# An antibody Fv against a bacterial rhodanese domain-containing protein

The binder covers a largely helical surface on a bacterial rhodanese domain-containing protein, where exposed leucines and a tyrosine lie beside acidic side chains, with a few basic residues nearby.

Target sequence: MKLGYTDVYCFRGGIPEWRSFSYPMVVNEASMKMRIKKLKPKKLAKLMKKTDIFVVDVRPKDFKRDSSFIIGSIHCPLLDLTERYHEFPKDKQIVLTDWAMRQSPLAAKYLINEGYPVIGVLKGGIERWKHDNLPVENR

Starting heavy and light variable domains: VH: QVQLVQSGAEVKKPGSSVKVSCKASGGTFSRSRFSWVRQAPGQGLEWMGGILPIFGLANYAQKFQGRVTITADESTSTAYMELSSLRSEDTAVYYCARWFTSRRGKPSEYWGRGTLVTVSS VL: DIQMTQSPSTLSASVGDRVTITCRASEGIEDRLAWYQQKPGKAPKLLIYKASTLLSGVPSRFSGSRSGTEFTLTISSLQPDDFATYYCQQHASRPYTFGGGTKVEIK

In silico complex, binder last:
Amino acid sequence: MKLGYTDVYCFRGGIPEWRSFSYPMVVNEASMKMRIKKLKPKKLAKLMKKTDIFVVDVRPKDFKRDSSFIIGSIHCPLLDLTERYHEFPKDKQIVLTDWAMRQSPLAAKYLINEGYPVIGVLKGGIERWKHDNLPVENR
Amino acid sequence: QVQLVQSGAEVKKPGSSVKVSCKASGGTFSRSRFSWVRQAPGQGLEWMGGILPIFGLANYAQKFQGRVTITADESTSTAYMELSSLRSEDTAVYYCARWFTSRRGKPSEYWGRGTLVTVSS
Amino acid sequence: DIQMTQSPSTLSASVGDRVTITCRASEGIEDRLAWYQQKPGKAPKLLIYKASTLLSGVPSRFSGSRSGTEFTLTISSLQPDDFATYYCQQHASRPYTFGGGTKVEIK
Repeated sequence: MKLGYTDVYCFRGGIPEWRSFSYPMVVNEASMKMRIKKLKPKKLAKLMKKTDIFVVDVRPKDFKRDSSFIIGSIHCPLLDLTERYHEFPKDKQIVLTDWAMRQSPLAAKYLINEGYPVIGVLKGGIERWKHDNLPVENR
Repeated sequence: QVQLVQSGAEVKKPGSSVKVSCKASGGTFSRSRFSWVRQAPGQGLEWMGGILPIFGLANYAQKFQGRVTITADESTSTAYMELSSLRSEDTAVYYCARWFTSRRGKPSEYWGRGTLVTVSS
Repeated sequence: DIQMTQSPSTLSASVGDRVTITCRASEGIEDRLAWYQQKPGKAPKLLIYKASTLLSGVPSRFSGSRSGTEFTLTISSLQPDDFATYYCQQHASRPYTFGGGTKVEIK
């Protein structure tokens, strides 16, 4: 087993970082190809009634379009995630959301690579959650 | 060893643009946060903006919105800051700074040595 | 924008003195404050993040504390290497503003 290597393209696109080797390249490649489960709003709502799900909303702090959040969710803007994710529980299932699912998959992949038990992202984001008339709170 | 190497000093005329590079070595580029901070002669530090390359997200102080563009190129491990419509009050040393948190939760922050940009007629 | 009011602007001290520098945020920022040291002609160097956590390799004579929106950097026994300008910076809300700086000079 070599340090992380056959596909230098995943890292820098050019010159391999073979030294030393922190070449978890095989692991990193699998993570890059990871499929993130997309949970329909009603399915997530049902799961939340049965299980203590840690829901993280990654919308920007200054998101003007909408100030509503899934009840009980934590607001951690994507720009802050890499500094704040250590605060998240490792013993609860995690779901990421945003407005329309454009950025929540990126957050999910990041947290999975950091060893967090992410079960998916909210399909269609808060936009679809509200369209389905599911409960929110204003913040 | 982690290092940030910035491009060299520049002398510019008012109304022109400057693009400063910041090449990172060591550590994990994509997991780092890069910030740009300037310091006019004899003055304090002023945050301009930053980028999170893993997510492709740049962000800017309102003061610079419309004049500044911050980018990152993972293939060369280089962050860039471009400032347009230069004025004499933009004369400053421009620093890049890199914030990196290891998987064990150990943070580090590194700064380039700065790039002097002088704007004069 | 969150304003960071740093005091004093200049401080004269002798080797061995206890030095205290204060930053006050114009609104709540939780513990999202960093302290930097800068020597003339050099880039700033991070000392403390999250208000009170020392970065690896920073001498234990440096400490940080928080009371509400007021933050304090303390150097318990000033050393010759500590004569520098110190800045606080908040990371709670963009733009991530700096305090105005405190120059620590030899008396």

Numbering is sequential along each chain. Binder residues are marked heavy or light, and unmarked residues belong to the target. Each step mutates the parent sequence, meaning the best design so far. All structures and outcomes here come from computed predictions of the interface, and no affinity is measured.

## The leucine patch and its surroundings

Step 1 changes heavy F to W at position 55, heavy R to Y at position 103 and light R to W at position 32. Heavy F55 nestles among L78, L81, L106 and Y110, heavy R103 forms a salt bridge with E114, and light R32 lies near the like-charged R84. The combination is predicted to be very harmful, and no reliable pose emerges. Tryptophan may overfill the hydrophobic patch, but the other mutations could also be responsible.

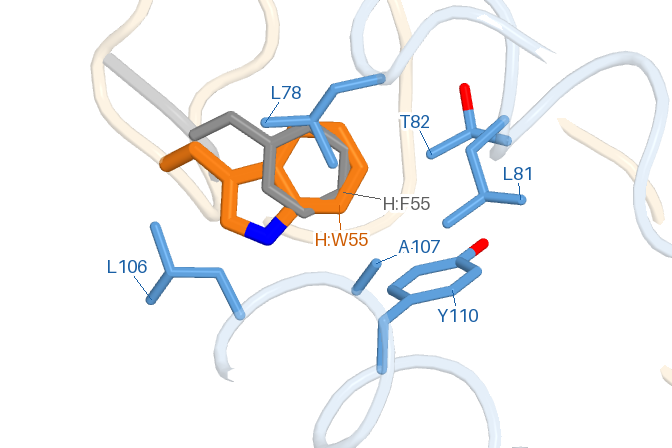
Heavy F to W at position 55 among L78, L81, L106 and Y110, with the old side chain gray, the new one orange and target residues blue. Dashes in these pictures mark polar contacts in a single prediction; the description keeps to bonds found in a majority of the models.

In step 2, heavy L to D at position 57 accompanies light R to L at position 94. Heavy L57 rests on L78 and L79, and light R94 on L79. The pair is predicted to be strongly harmful, leaving the placement uncertain. A carboxylate against two leucines would lose water without gaining a partner, a plausible cause.

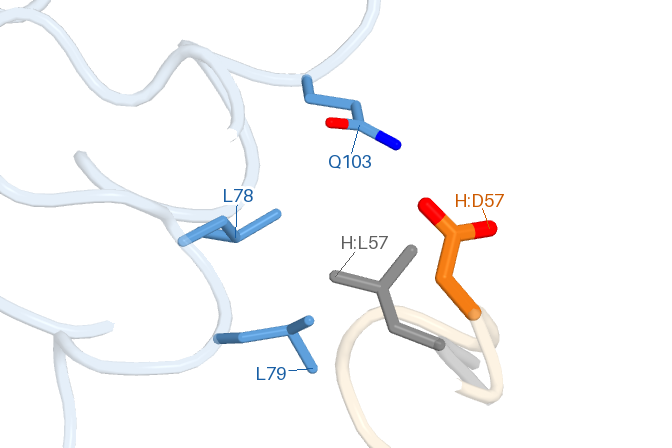
Heavy L to D at position 57, overlaid on the parent pose near L78 and L79.

Step 3 makes heavy F to I at position 55, in the hydrophobic patch, and heavy R to H at position 103, opposite E114. Severe harm is predicted, with no dependable pose. Isoleucine may cover the patch less fully than a ring does, while histidine is shorter than arginine and mostly uncharged.

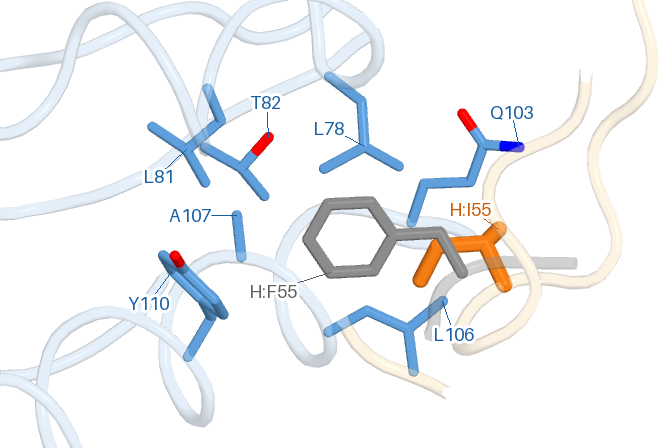
Heavy F to I at position 55, overlaid on the parent pose beside L78, L81, L106 and Y110.

Step 4 pairs heavy F to W at position 29, which has no lasting target contact, with heavy L to K at position 57, over L78 and L79. This is predicted to be very harmful, and the model cannot settle on a complex. The leucines probably dislike either charge, though a larger ring could also distort CDR-H1.

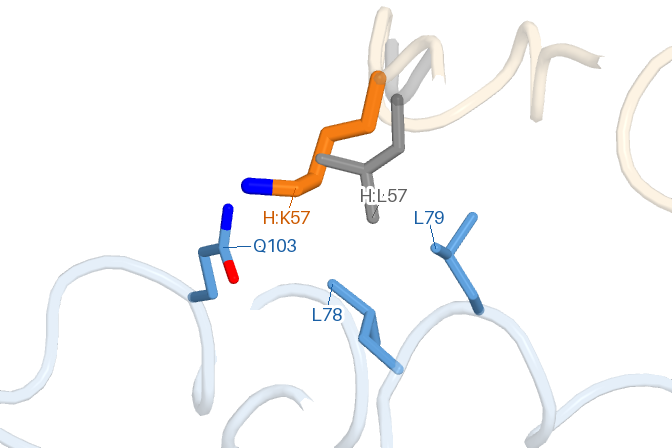
Heavy L to K at position 57, overlaid on the parent pose near L78 and L79.

## The rim at E114 and K61

Step 5 combines heavy T to S at position 28, heavy R to K at position 31 and light A to Y at position 92. Heavy T28 has no steady partner, heavy R31 pairs with E114, and the light A92 backbone hydrogen-bonds to K61. The set is predicted to be harmless but no improvement, so the parent sequence stays. Heavy K31 keeps the salt bridge, suggesting that either cation serves, and light Y92 leans on K61. In the shifted pose, light K50 reaches E87 while heavy T101 leaves H86.

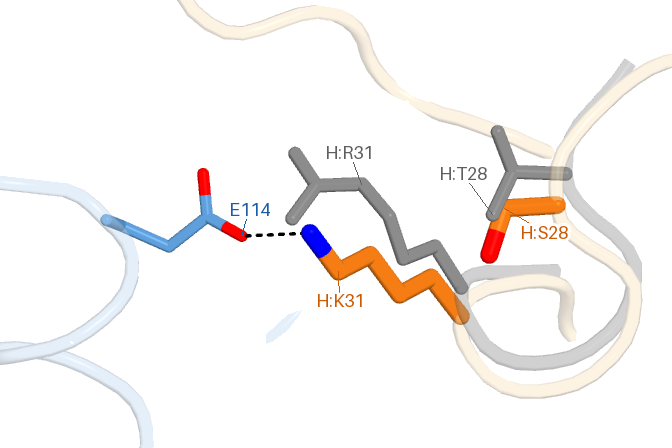
Heavy R to K at position 31 and T to S at position 28, shown with E114.

Step 6 introduces light S to D at position 93 and light R to L at position 94, where the old residues graze K61 and rest on L79, respectively. The pair is predicted to be very helpful and enters the parent sequence. The pose moves, light D93 lies against K61, and light L94 contacts L79 and R19, its backbone hydrogen-bonding to the latter. A more negative loop plausibly suits these basic neighbors. Because light L94 is accommodated here, heavy D57 becomes the likelier problem in step 2.

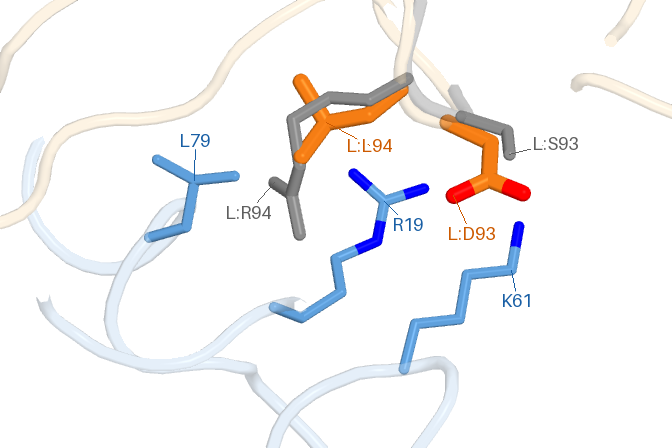
Light R to L at position 94 and S to D at position 93, with R19, K61 and L79.

## The central face around T82 and E83

Step 7 takes heavy R to K at position 31, heavy G to R at position 56 and heavy W to L at position 99. Heavy R31 pairs with E114, heavy G56 skims F21 and Y23 through M25, and heavy W99 lies against E83 and hydrogen-bonds to it. The predicted effect is neutral, and nothing is kept. As the pose shifts, heavy K31 holds E114, heavy R56 finds no steady partner, and heavy L99 still touches E83. The indole hydrogen bond seems dispensable.

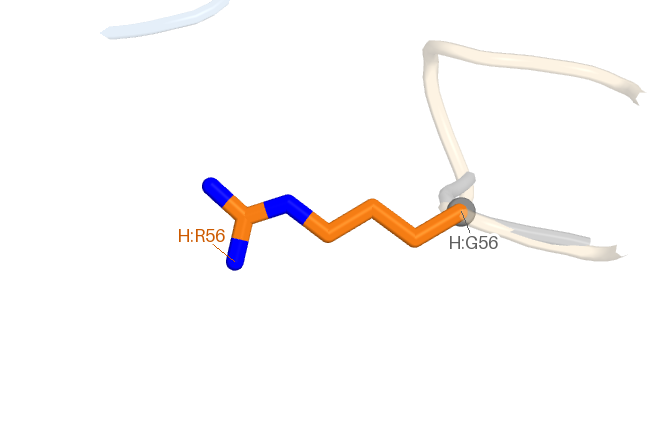
Heavy G to R at position 56, with no target residue close enough to draw.

Step 8 alters CDR-H2 with heavy L to R at position 52, G to R at position 56 and L to T at position 57. The old residues sit on T82, skim the stretch around Y23, and cover L78 and L79, respectively. The trio is predicted to be highly harmful and yields no trustworthy pose. Since step 7 tolerates heavy R56, replacing the leucines with polar side chains is the more probable cause.

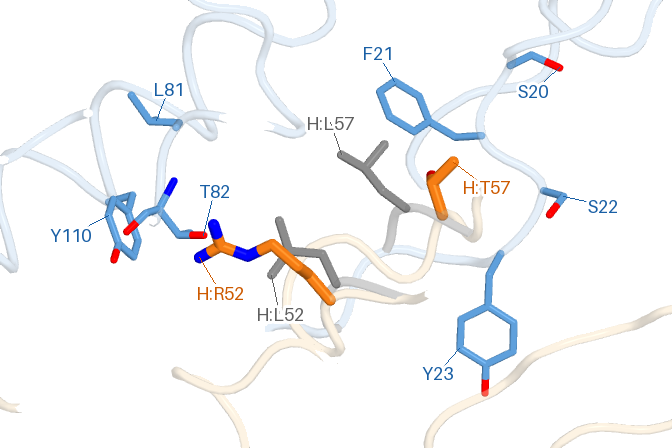
Heavy L to R at position 52 and L to T at position 57, overlaid on the parent pose near L81, T82 and Y110.

In step 9, heavy W to L at position 99, against E83, joins light L to S at position 94, against R19 and L79. This is predicted to be helpful, and both mutations are carried forward. Heavy L99 stays on E83, while light S94 only brushes L79. Light Y96 gains a hydrogen bond to D80, and heavy R103 reaches Y85 and the E114 backbone, though heavy S102 loses its bond to H86. Smaller side chains may let the Fv settle into this adjusted pose.

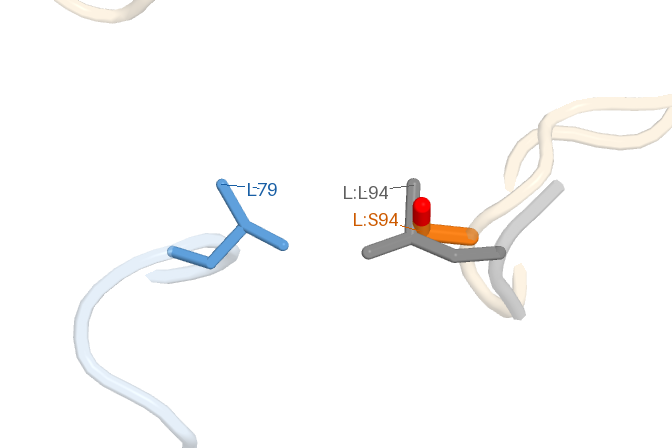
Light L to S at position 94, beside L79.

## The edge at Y85 and H86 and neighboring contacts

Step 10 couples heavy F to I at position 55, in the hydrophobic patch, with heavy S to Y at position 102, which lightly touches Y85 and H86. The prediction is that this is very harmful, with no credible pose. Loss of the ring is the feature shared with step 3, although tyrosine may also crowd CDR-H3.

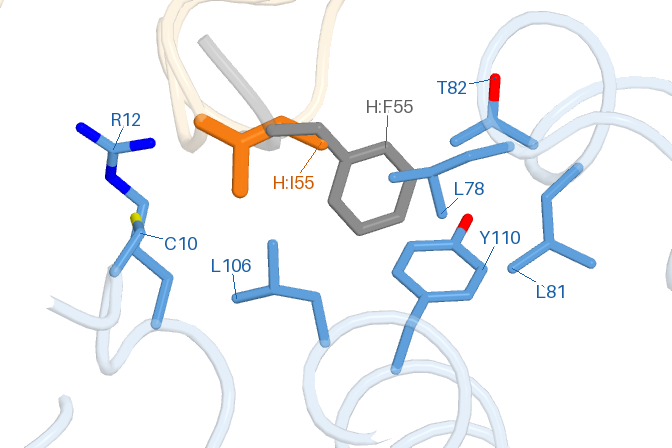
Heavy F to I at position 55, overlaid on the parent pose among L78, L81, L106 and Y110.

Step 11 makes heavy T to V at position 101 and heavy R to P at position 103. Heavy T101 hydrogen-bonds to E83, while heavy R103 engages Y85 and E114, including a salt bridge. The pair is predicted to be harmless, without gain, and is not retained. Heavy V101 lies on E83, and heavy P103 scarcely reaches the target. The pose shifts, and new salt bridges from heavy R33 to D80 and light K50 to E87 may compensate, even as light D93 loses its bridge to K61. Heavy R103 thus looks replaceable, pointing toward heavy position 55 as the trouble in steps 1 and 3.

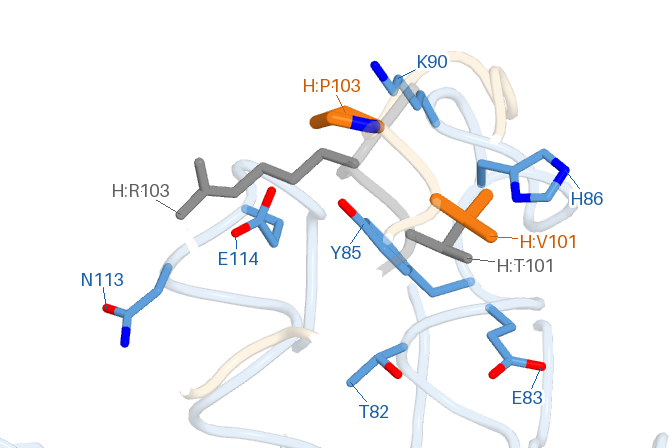
Heavy R to P at position 103 and T to V at position 101, with E83, Y85, H86 and E114.

Step 12 brings heavy G to Y at position 105, light R to S at position 32 and light D to S at position 93. Heavy G105 grazes H86, light R32 lies on R84 and pairs with E87, and light D93 pairs with K61. Together they are predicted to be very harmful. Both salt bridges vanish, heavy Y105 finds no stable contact, and heavy L99 leaves E83 as the pose moves. Lost charge pairing, a distorted CDR-H3, or both could explain it.

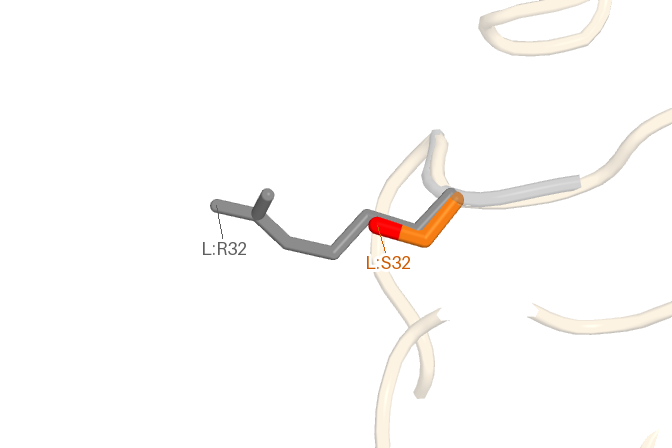
Light R to S at position 32, with no target residue within drawing range.

Step 13 tests heavy L to V at position 52, which sits on T82, and heavy R to S at position 104, which just reaches H86. The result is predicted to be harmful, though less drastically. Heavy S104 remains marginal, heavy V52 moves onto L79, and heavy L57 loses L78 and L79. The shorter side chain may pull CDR-H2 out of register, a cost that new heavy R31 and heavy R33 contacts apparently do not repay.

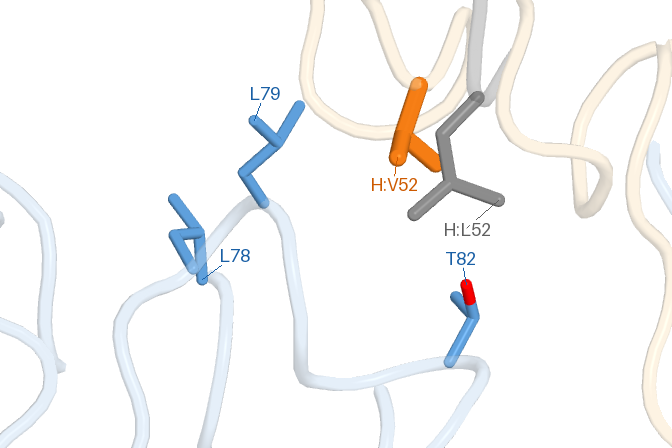
Heavy L to V at position 52, with L78, L79 and T82.

Step 14 combines heavy P to H at position 53, F to I at position 55 and S to W at position 102. Heavy P53 has no steady contact, heavy F55 fills the patch, and heavy S102 skims Y85 and H86. The set is predicted to be strongly harmful. The Fv adopts a different pose, where heavy H53 grazes Y23 and heavy W102 engages E83, Y85 and H86. Heavy I55 keeps L78 and L106 but misses L81 and Y110, consistent with the patch preferring phenylalanine.

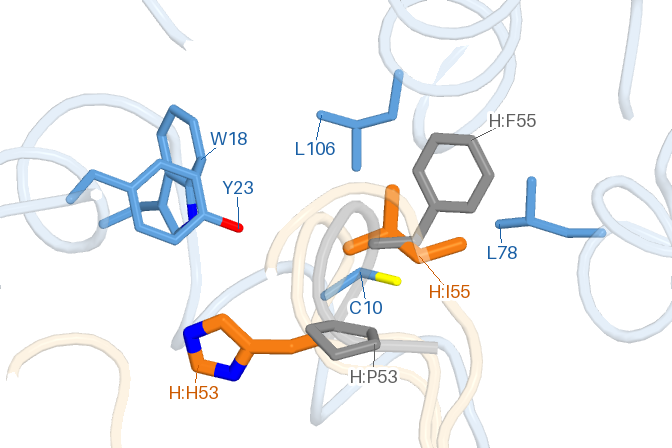
Heavy F to I at position 55 and P to H at position 53, with Y23, L78 and L106.

## The flanks at Y110 and D80

Step 15 makes heavy R to K at position 31, I to V at position 54 and T to V at position 101, whose old residues contact E114, Y110 and E83, respectively. These are predicted to be helpful, and all join the parent sequence. Heavy K31 keeps E114 and adds packing against Y110, heavy V54 stays on Y110, heavy V101 rests on E83, and light K50 pairs with E87. The fit around Y110 may improve, but no mutation can be credited alone.

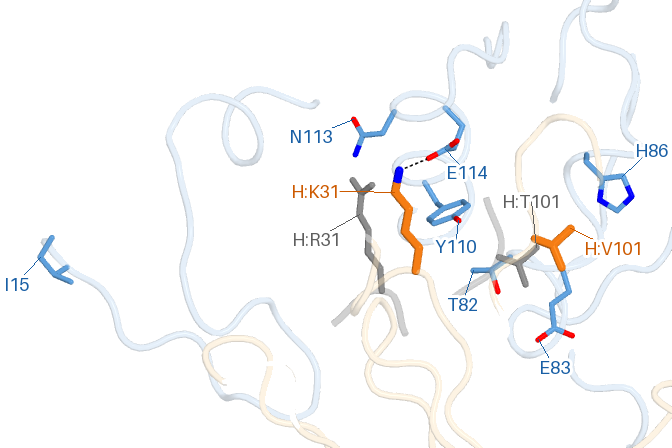
Heavy T to V at position 101 and R to K at position 31, with E83, Y110 and E114.

Step 16 changes light A to D at position 92 and light Y to R at position 96. The alanine grazes D80, and the tyrosine hydrogen-bonds to it. The predicted effect is neutral, so the parent sequence stands. In a shifted pose, light D92 pairs with K61, and light R96 with D80 and E83. The cost of stripping water from these charges may cancel their attraction.

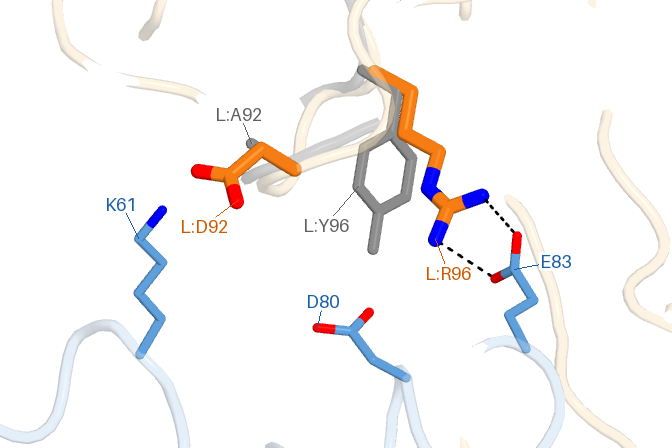
Light A to D at position 92 and Y to R at position 96, with K61, D80 and E83.

Step 17 pairs heavy G to T at position 105 with light A to W at position 92, residues that only brush H86 and D80, respectively. The combination is predicted to be very harmful. Heavy T105 skims E83, light W92 has no steady partner, and heavy K31, L52 and L99 lose their packing on Y110, T82 and E83. Light position 92 accepts tyrosine and aspartate in other steps, so CDR-H3 may need its glycine, although tryptophan's bulk is not excluded.

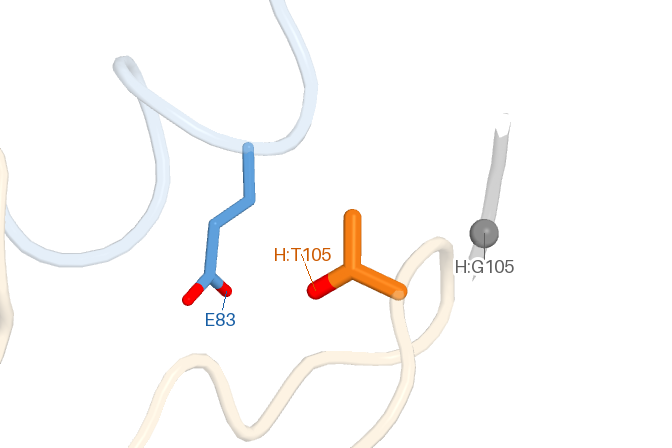
Heavy G to T at position 105, near E83.

## What the target wants from a binder

The best design comes from step 15 and is predicted to be far better than the start, with a confidently modelled interface. It carries heavy K31, V54, L99 and V101, and light D93 and S94.

Final sequences: VH: QVQLVQSGAEVKKPGSSVKVSCKASGGTFSKSRFSWVRQAPGQGLEWMGGILPVFGLANYAQKFQGRVTITADESTSTAYMELSSLRSEDTAVYYCARLFVSRRGKPSEYWGRGTLVTVSS VL: DIQMTQSPSTLSASVGDRVTITCRASEGIEDRLAWYQQKPGKAPKLLIYKASTLLSGVPSRFSGSRSGTEFTLTISSLQPDDFATYYCQQHADSPYTFGGGTKVEIK

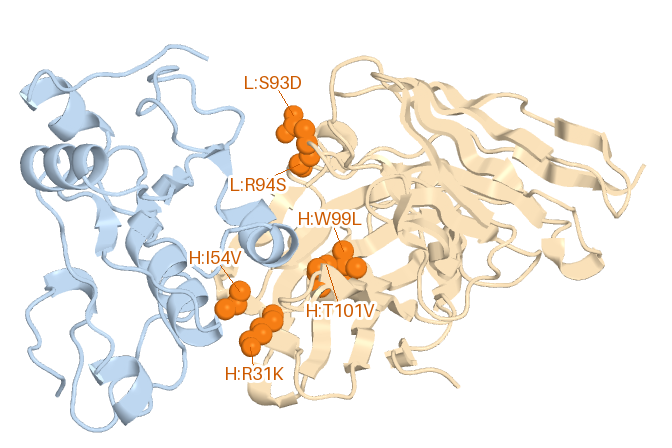
The whole final complex, with the target pale blue, the binder pale orange and side chains that differ from the start as orange spheres.

The predictions favor a hydrophobic CDR-H2: heavy F55 among L78, L81, L106 and Y110, heavy L57 over L78 and L79, heavy L52 on L79 and T82, and heavy V54 against Y110. Modest aliphatic side chains at heavy positions 99 and 101 suit the flank of E83.

Around this core they favor matched charges, with heavy K31 at E114, heavy R33 at E83, light R32 and light K50 at E87, and light D93 near K61. Light Y96 supplies a hydrogen bond to D80, and light position 94 does well with a small, uncharged residue. Extra salt bridges do not guarantee a predicted gain.

Although these mutations are only seen in combination, the predictions argue against replacing heavy F55 or heavy G105, putting charged or polar residues at heavy position 57, shortening or charging heavy L52, and placing large aromatics at heavy position 102.